# Designing a minibinder against the relaxosome protein MobC

The target is the plasmid mobilization relaxosome protein MobC from Lachnospiraceae, possibly a single domain of it: MGIKTDKTEDIHFRVTPEEKLQMQTKAEKAGLSLSEYLIRQGLSRKVTVVPPELFAEYRSMCAEFGRLGNNMNQIARHLNSGGSDSTVIRWFENNCRELDDIVMKLKMMYEKKLAA

The starting design is a 94-residue minibinder: MFKQFVQFVIKGINVLIAAVKNGKITEDSFSTIIKFLIKEAKKFLDYIEETGEDEIYKKKMEKIIRLLEELKKEGADVEALEEVKKELEKIANS

Structure prediction before any mutation:
């Protein structure tokens, strides 16, 4: 894999020891290196924190997305082998309904994060 | 999760490409499927707005919705679908 990030420039500045500790702590909570955290903040990018106790739940939802993608591939193969579009509409609707469930679970995980 | 959602949309576009190339889809069925994708994209945008995700994802979702609305307007056209697929792939990898 030949894709590289072209970070060729340096930024130098001084901070107080307290500022350094605070920035290091925030980067650590976000699961980012200090430099990556500062880059995101400077570019006004929001950083999402997933508590460690929710990592398994998050990974499970990512796997569910993968399964839906595989279902879409199966629909395409069905059409290529002579299937009808009435079956395709029903399959598509069902996959969208399952996606709705995934999004609802994401919202519930966000609510758990706020309650913590 | 943004990338996973965009991949879902890309695979939905692949279904439409296959259907149009096969001549196995009516314009009504095409429109119905695009409406499903638009509905899901709007729901995901609501999720991004509710959770306060990175503003860049909001802008990207708004672009995805515009691309899908254009496809609904264009109809069952393979060239338009391939063009939107390329744009979605750029968005997924940006």
């Amino acid at each position: 894999m030949g894709i590289k990030t072209d970070k060729t420039e340096d930024i130098h500045f001084r901070v107080t020891p307290e500022e350094k500790l605070q920035m290091q702590t925030k980067a650590e909570k976000a699961g980012l290196s200090l430099s990556e955290y500062l880059i995101r903040q400077g570019l006004s990018r929001k950083v999402t924190v997933v508590p460690p106790e929710l990592f398994a739940e998050y990974r499970s939802m990512c796997a569910e997305f993968g399964r839906l993608g595989n279902n879409m591939n199966q629909i395409a193969r069905h059409l290529n082998s002579g299937g009808s579009d009435s079956t395709v509409i029903r399959w598509f609707e069902n996959n969208c309904r399952e996606l709705d469930d995934i999004v609802m679970k994401l919202k519930m995980m966000y609510e758990k994060k706020l309650a913590a | 999760m943004f990338k996973q959602f965009v991949q879902f949309v890309i695979k939905g576009i692949n279904v439409l490409i296959a259907a149009v190339k096969n001549g196995k889809i009516t314009e009504d069925s095409f429109s119905t499927i695009i409406k499903f994708l638009i509905k899901e994209a709007k729901k995901f945008l609501d999720y991004i707005e509710e959770t306060g995700e990175d503003e860049i994802y909001k802008k990207k979702m708004e672009k995805i919705i515009r691309l899908l609305e254009e496809l609904k307007k264009e109809g069952a056209d393979v060239e338009a679908l391939e063009e939107v697929k390329k744009e979605l792939e750029k968005i997924a990898n940006s």

The site is mostly helical. Target residues F65, L68, M72, F92, C96 and L99 form a hydrophobic surface, bordered by the charged D85, E93, R97, D100 and K107, and the binder lays its first two helices against it. All structures and outcomes here are computed, so statements about binding are predictions from a modelled interface rather than measurements. Each candidate is built on the best design so far, called the current lead, and compared with it.

## The aromatic contacts and the loop after helix 2

The first candidate changes F to L at position 44 and Y to D at position 47. In the starting design, binder F44 grazes target V103 and L106, while Y47 rests on both and on target K107. The candidate ranks lower and is dropped. No reliable pose emerges, so its contacts are unknown. A carboxylate may be unwelcome beside these hydrophobic residues, but either edit could be responsible.

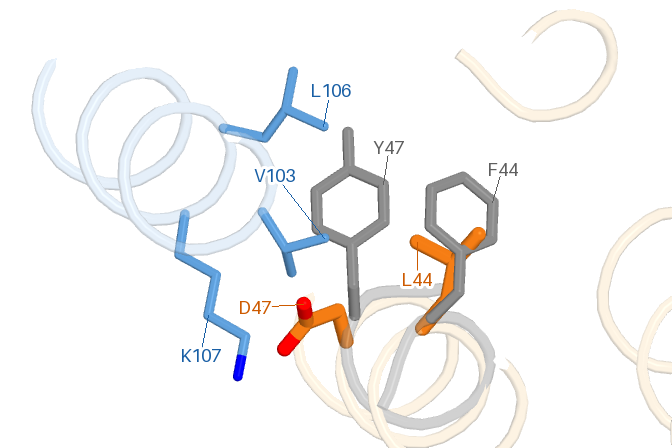
F to L at position 44 and Y to D at position 47, overlaid on the earlier pose near target V103, L106 and K107, with old side chains gray, new ones orange and target residues blue. Each close-up shows one of several predicted models, with close polar atoms joined by dashes; a bond that most other predictions lack is treated as absent in the text.

Next comes F to M at position 8, where the helix 1 ring lies against target L68, M72 and L99. Predicted binding is weaker, and again the model cannot place the binder with confidence. A flexible methionine plausibly fills this space less well than a flat ring.

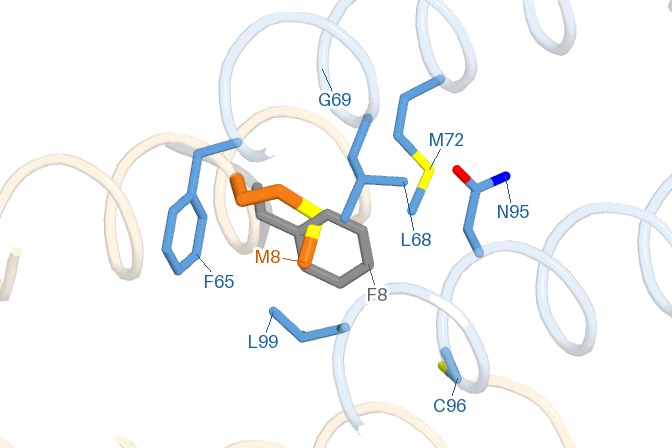
F to M at position 8, with target L68, M72 and L99.

In the loop after helix 2, a candidate changes D to P at position 54. The aspartate touches target R45 and K46 and hydrogen-bonds to the K46 backbone. This edit is predicted to stabilize the complex, and the candidate becomes the current lead. Proline only brushes target K46, although binder T32 now meets target I89. The local contacts do not explain the gain; proline may instead stiffen the loop in a useful shape.

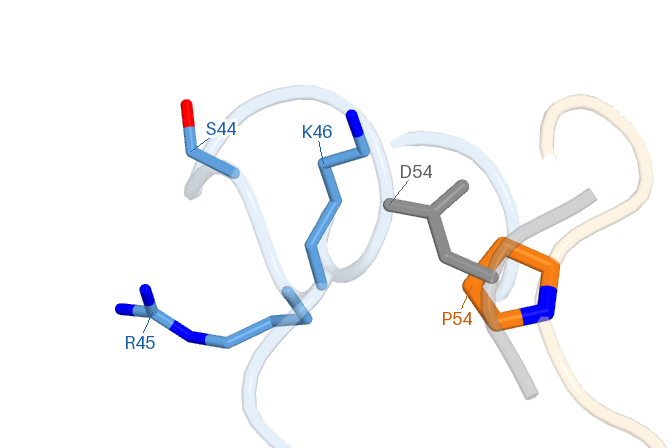
D to P at position 54, beside target S44, R45 and K46.

## Helix 1 and its neighbors on helix 2

Another candidate changes F to Y at position 8, adding a hydroxyl to the ring that sits on target L68, M72 and L99. It ranks far lower. The tyrosine keeps target L68 and L99 but loses M72, and the binder's contacts with target M61 and through T32 also go. In this setting the hydroxyl finds no hydrogen-bond partner on the target, which may make it costly to bury.

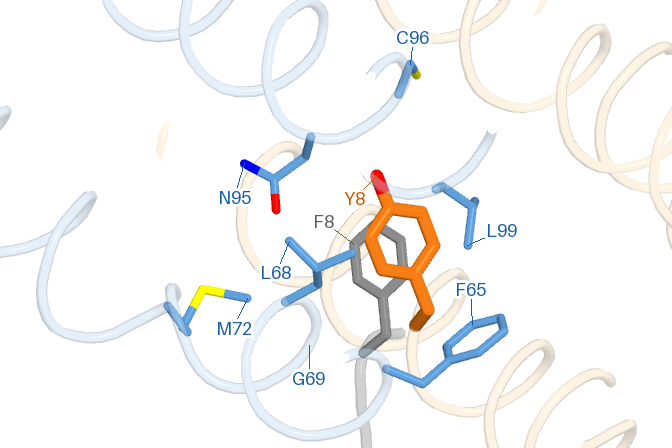
F to Y at position 8, among target L68, M72, N95 and L99.

The following candidate pairs Q to L at position 4 with I to K at position 56. Binder Q4 lies on target F65, whereas I56, in helix 3, has no lasting target contact. Predicted binding is essentially unchanged, and neither edit is kept. Leucine reaches target C62 as well as F65 and the lysine stays clear of the target, so the added packing brings no net benefit here.

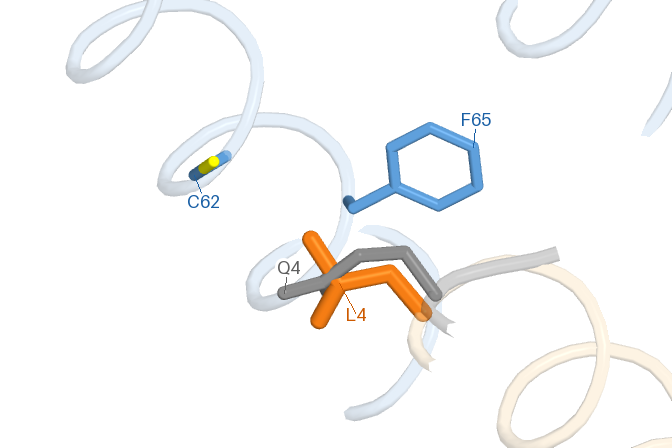
Q to L at position 4, next to target C62 and F65.

F to M at position 8 is then combined with E to D at position 40. The phenylalanine contacts target L68, M72 and L99; the glutamate, on helix 2, lies over target C96 and L99, near the like charge of D100. The pair is predicted to bind much worse. Aspartate retains target C96 and L99, but methionine touches L68 and G69, giving up M72 and L99, and binder A18 leaves target A76 and L79. Losing the ring is a likely contributor, since methionine alone also ranks lower.

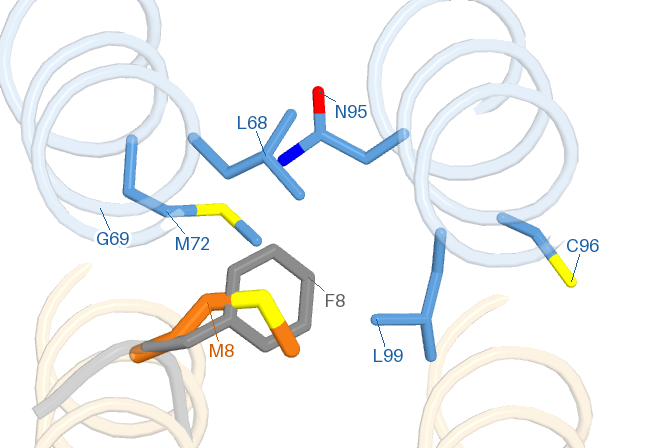
F to M at position 8, with target L68, G69, M72 and L99.

Farther along helix 1, the edit is A to Q at position 18, where the methyl group nestles against target A76 and L79. It is predicted to destabilize the complex severely. Glutamine makes only glancing contact with target A76 and N80, and binder N22 trades its hydrogen bond to the backbone of target G83 for one to N80. The helices probably approach too closely here for a long polar side chain.

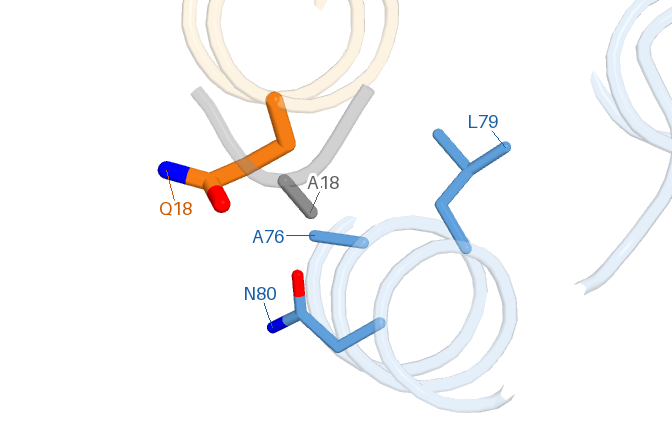
A to Q at position 18, facing target A76, L79 and N80.

The next candidate combines F to Y at position 8 with F to R at position 36. The first ring contacts target L68, M72 and L99, and the second target I89, F92 and E93. Predicted binding is stronger, and both edits enter the current lead. Tyrosine now preserves the ring's packing and hydrogen-bonds to target N95. Arginine lies along target F92 and C96 and forms salt bridges with E93 and D100, despite the nearby positive R97. Because tyrosine alone ranks far lower on the same lead, the gain appears to need the arginine, which may act through its own charge pairing or by letting the tyrosine settle differently.

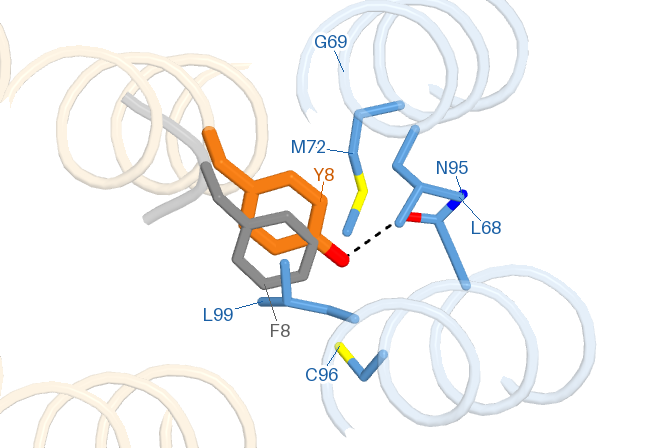
F to Y at position 8, surrounded by target L68, M72, N95, C96 and L99.

## The polar rim and the face of helix 2

One candidate makes the edits K to R at position 11 and S to K at position 29. Binder K11 runs over target G69, M72 and N73, and S29 touches target I89 and hydrogen-bonds to D85. The ranking hardly moves, so the current lead stands. Arginine reproduces the lysine's contacts, while the new lysine keeps target I89 and forms a salt bridge with D85. Exchanging one polar interaction for another at the rim probably gains little.

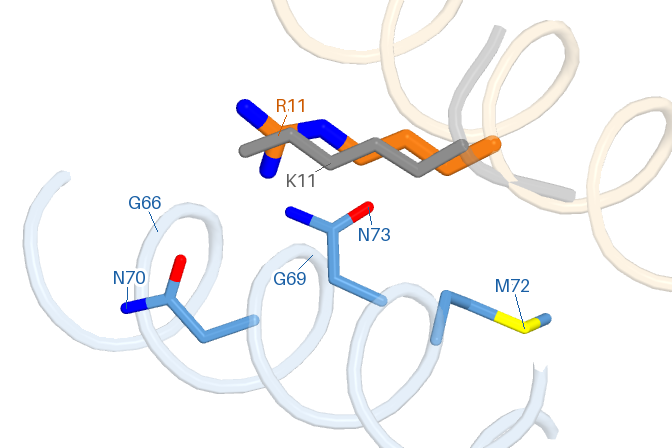
K to R at position 11, over target G69, M72 and N73.

Q to L at position 4 is next paired with K to N at position 43. The glutamine touches target F65, and the lysine, on helix 2, forms a salt bridge with target D100. This candidate ranks higher and becomes the current lead. Leucine covers target C62 and F65, asparagine only skims D100 and V103, and the backbone of binder T51 gains a hydrogen bond to target Y110. The lysine may be redundant now that binder R36 also pairs with target D100. Leucine gave no net gain in its earlier pairing, but neither edit is tested alone, so the credit cannot be divided.

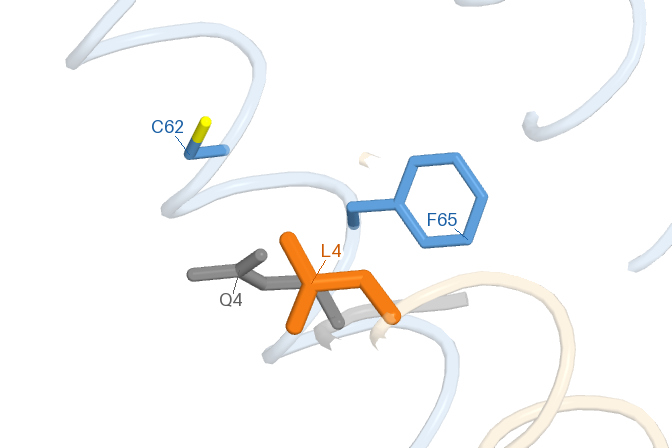
Q to L at position 4, against target C62 and F65.

Along helix 2, a candidate changes I to L at position 33 and E to N at position 40. The isoleucine sits on target I89 and F92; the glutamate touches target C96, close to D100. It is predicted to bind about as well as the current lead and is not adopted. Leucine keeps the same partners. Asparagine packs against target C96 and L99 and hydrogen-bonds to D100 and the C96 backbone. However, binder Y8 loses its hydrogen bond to target N95, so gains and losses may cancel.

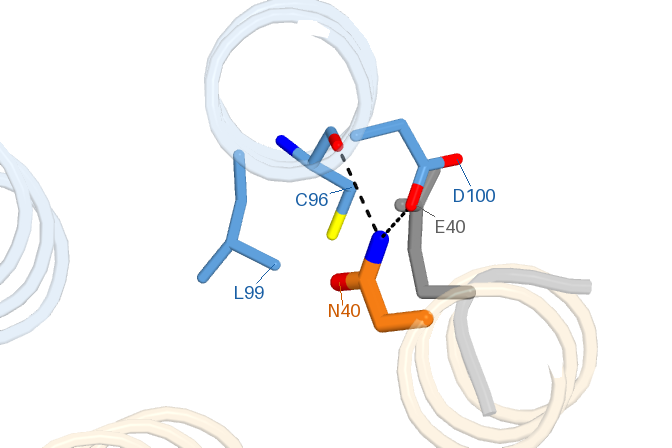
E to N at position 40, near target C96, L99 and D100.

The edit T to I at position 32 replaces a side chain that leans on target I89. Predicted binding stays level, and threonine is retained. Isoleucine touches the same residue, while the hydrogen bond from binder T51 to target Y110 lapses. Extra hydrophobicity seems to find nothing further to cover.

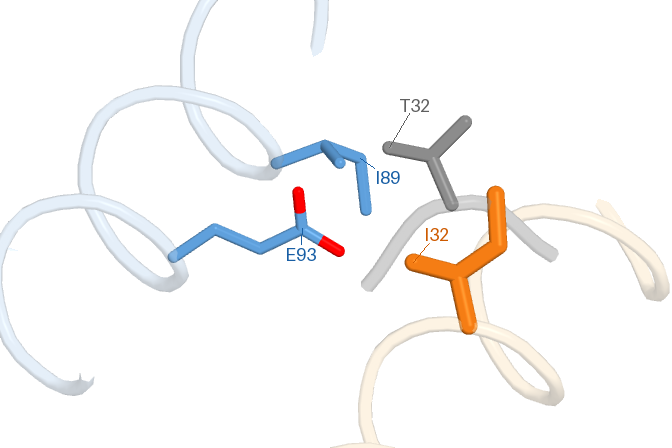
T to I at position 32, beside target I89 and E93.

A further candidate carries E to K at position 40 and Y to E at position 57. Binder E40 rests on target C96 near D100, and Y57, in helix 3, makes no persistent target contact. Together the edits are predicted to destabilize the complex greatly. Lysine forms a salt bridge with target D100 and packs on C96 and L99, but binder Y8 and R36 both lose C96. The lysine may crowd or repel R36, or removing Y57 may disturb the binder's own fold.

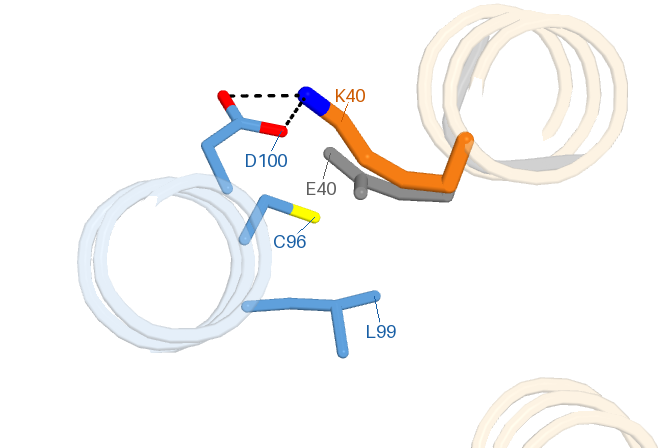
E to K at position 40, with target C96, L99 and D100.

## The central hydrophobic surface

The next edits are Y to D at position 8 and Y to I at position 57. Binder Y8 contacts target L68, M72, C96 and L99 and hydrogen-bonds to N95, while Y57 stays off the target. Predicted binding is far weaker. Aspartate abandons all of these partners and touches only target F65; the isoleucine makes no steady contact. A short, charged side chain on a hydrophobic surface is the likely cause, though position 57 may contribute.

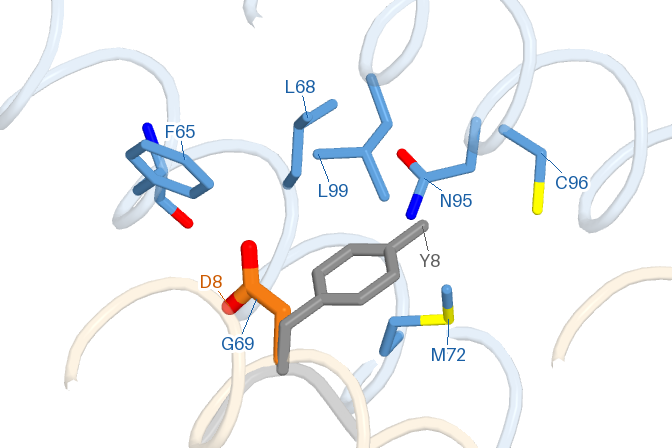
Y to D at position 8, amid target F65, L68, M72, N95 and L99.

I to L at position 33 is also tried alone, at the residue that meets target I89 and F92. It ranks alongside the current lead, which is kept. Leucine holds both contacts; elsewhere, binder V15 gains target F92, while binder K11 and T32 lose target M72 and I89, respectively. Either aliphatic shape appears to fit.

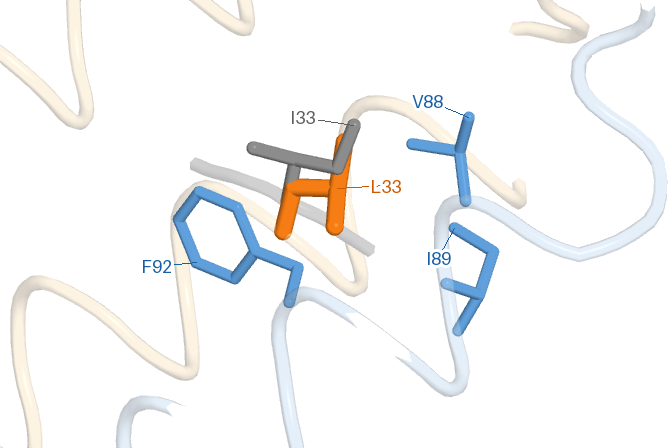
I to L at position 33, against target V88, I89 and F92.

## Along helix 2 toward target K107 and Y110

Another candidate joins T to I at position 32 with D to E at position 46. The threonine contacts target I89, and the aspartate scarcely reaches target K107. The predicted stability of the complex is much the same, and the edits are set aside. Isoleucine stays on target I89 and the longer glutamate forms a salt bridge with K107, but binder T51 again loses its hydrogen bond to target Y110. With binder E50 already paired to target K107, another acid may add little.

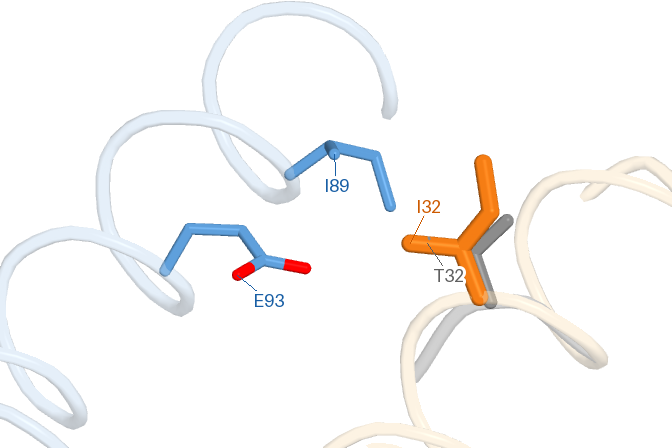
T to I at position 32, near target I89 and E93.

The edit Y to A at position 47 removes the ring that covers target V103, L106 and K107. The ranking shows no real change, and tyrosine stays. Alanine touches only target K107, while binder M1 gains contact with target M61 and a backbone hydrogen bond to Y58, and binder A19 meets target L79. The ring thus seems dispensable, which suggests that its loss alone does not explain the first candidate's lower rank.

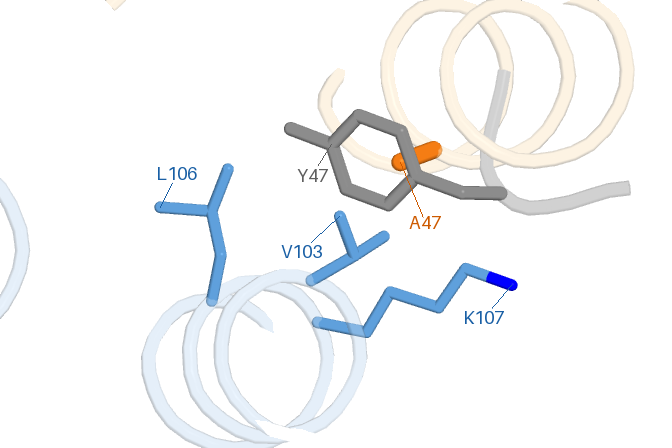
Y to A at position 47, opposite target V103, L106 and K107.

A candidate then changes E to R at position 40 and T to A at position 51. The glutamate lies on target C96 near D100; the threonine packs against target Y110 and hydrogen-bonds to it through the backbone. It is predicted to bind far worse. Arginine contacts target C96 and L99 and pairs with D100, while alanine touches Y110 without the hydrogen bond. As with lysine at position 40, binder Y8 and R36 lose target C96. This recurrence suggests that a long cation disturbs the central packing, although neither basic residue is tested alone.

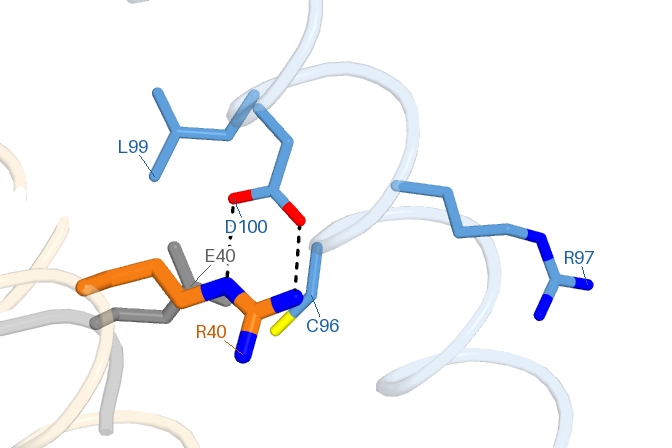
E to R at position 40, among target C96, R97, L99 and D100.

## The final design and what the target favors

The best design carries D to P at position 54, F to Y at position 8, F to R at position 36, Q to L at position 4 and K to N at position 43. It ranks far above the start and has a confidently predicted interface.

Its sequence is: MFKLFVQYVIKGINVLIAAVKNGKITEDSFSTIIKRLIKEAKNFLDYIEETGEPEIYKKKMEKIIRLLEELKKEGADVEALEEVKKELEKIANS

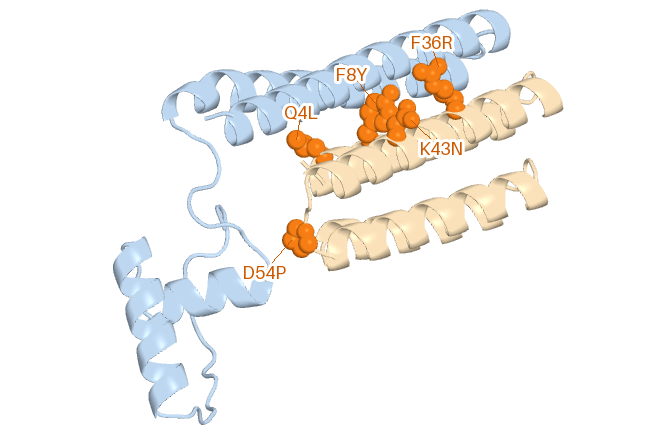
The whole final complex, with the target pale blue, the binder pale orange and side chains that differ from the start as orange spheres.

The predictions favor an aromatic ring at binder position 8, against target L68, M72 and L99. Tyrosine is favored when accompanied by arginine at position 36, which lies on target F92 and pairs with D100. Hydrophobic binder residues surround this center: M1, L4 and F5 on target F65, V15 on target M72 and I75, and I33 and L37 on target F92. Of these, only positions 4 and 33 are varied, and position 33 accepts isoleucine or leucine. Alanine suits position 18, facing target A76 and L79, and proline suits the loop at position 54. Positions 11, 29, 32, 46 and 47 tolerate some substitution without predicted gain.

The predictions argue against methionine or aspartate at position 8, tyrosine there while position 36 remains phenylalanine, and glutamine at position 18. Less certainly, because these edits come in pairs, they disfavor lysine or arginine at position 40, replacing binder Y57, and leucine at position 44 together with aspartate at 47. A new salt bridge is not enough by itself to strengthen predicted binding, and the predictions favor adding one only where the central packing survives.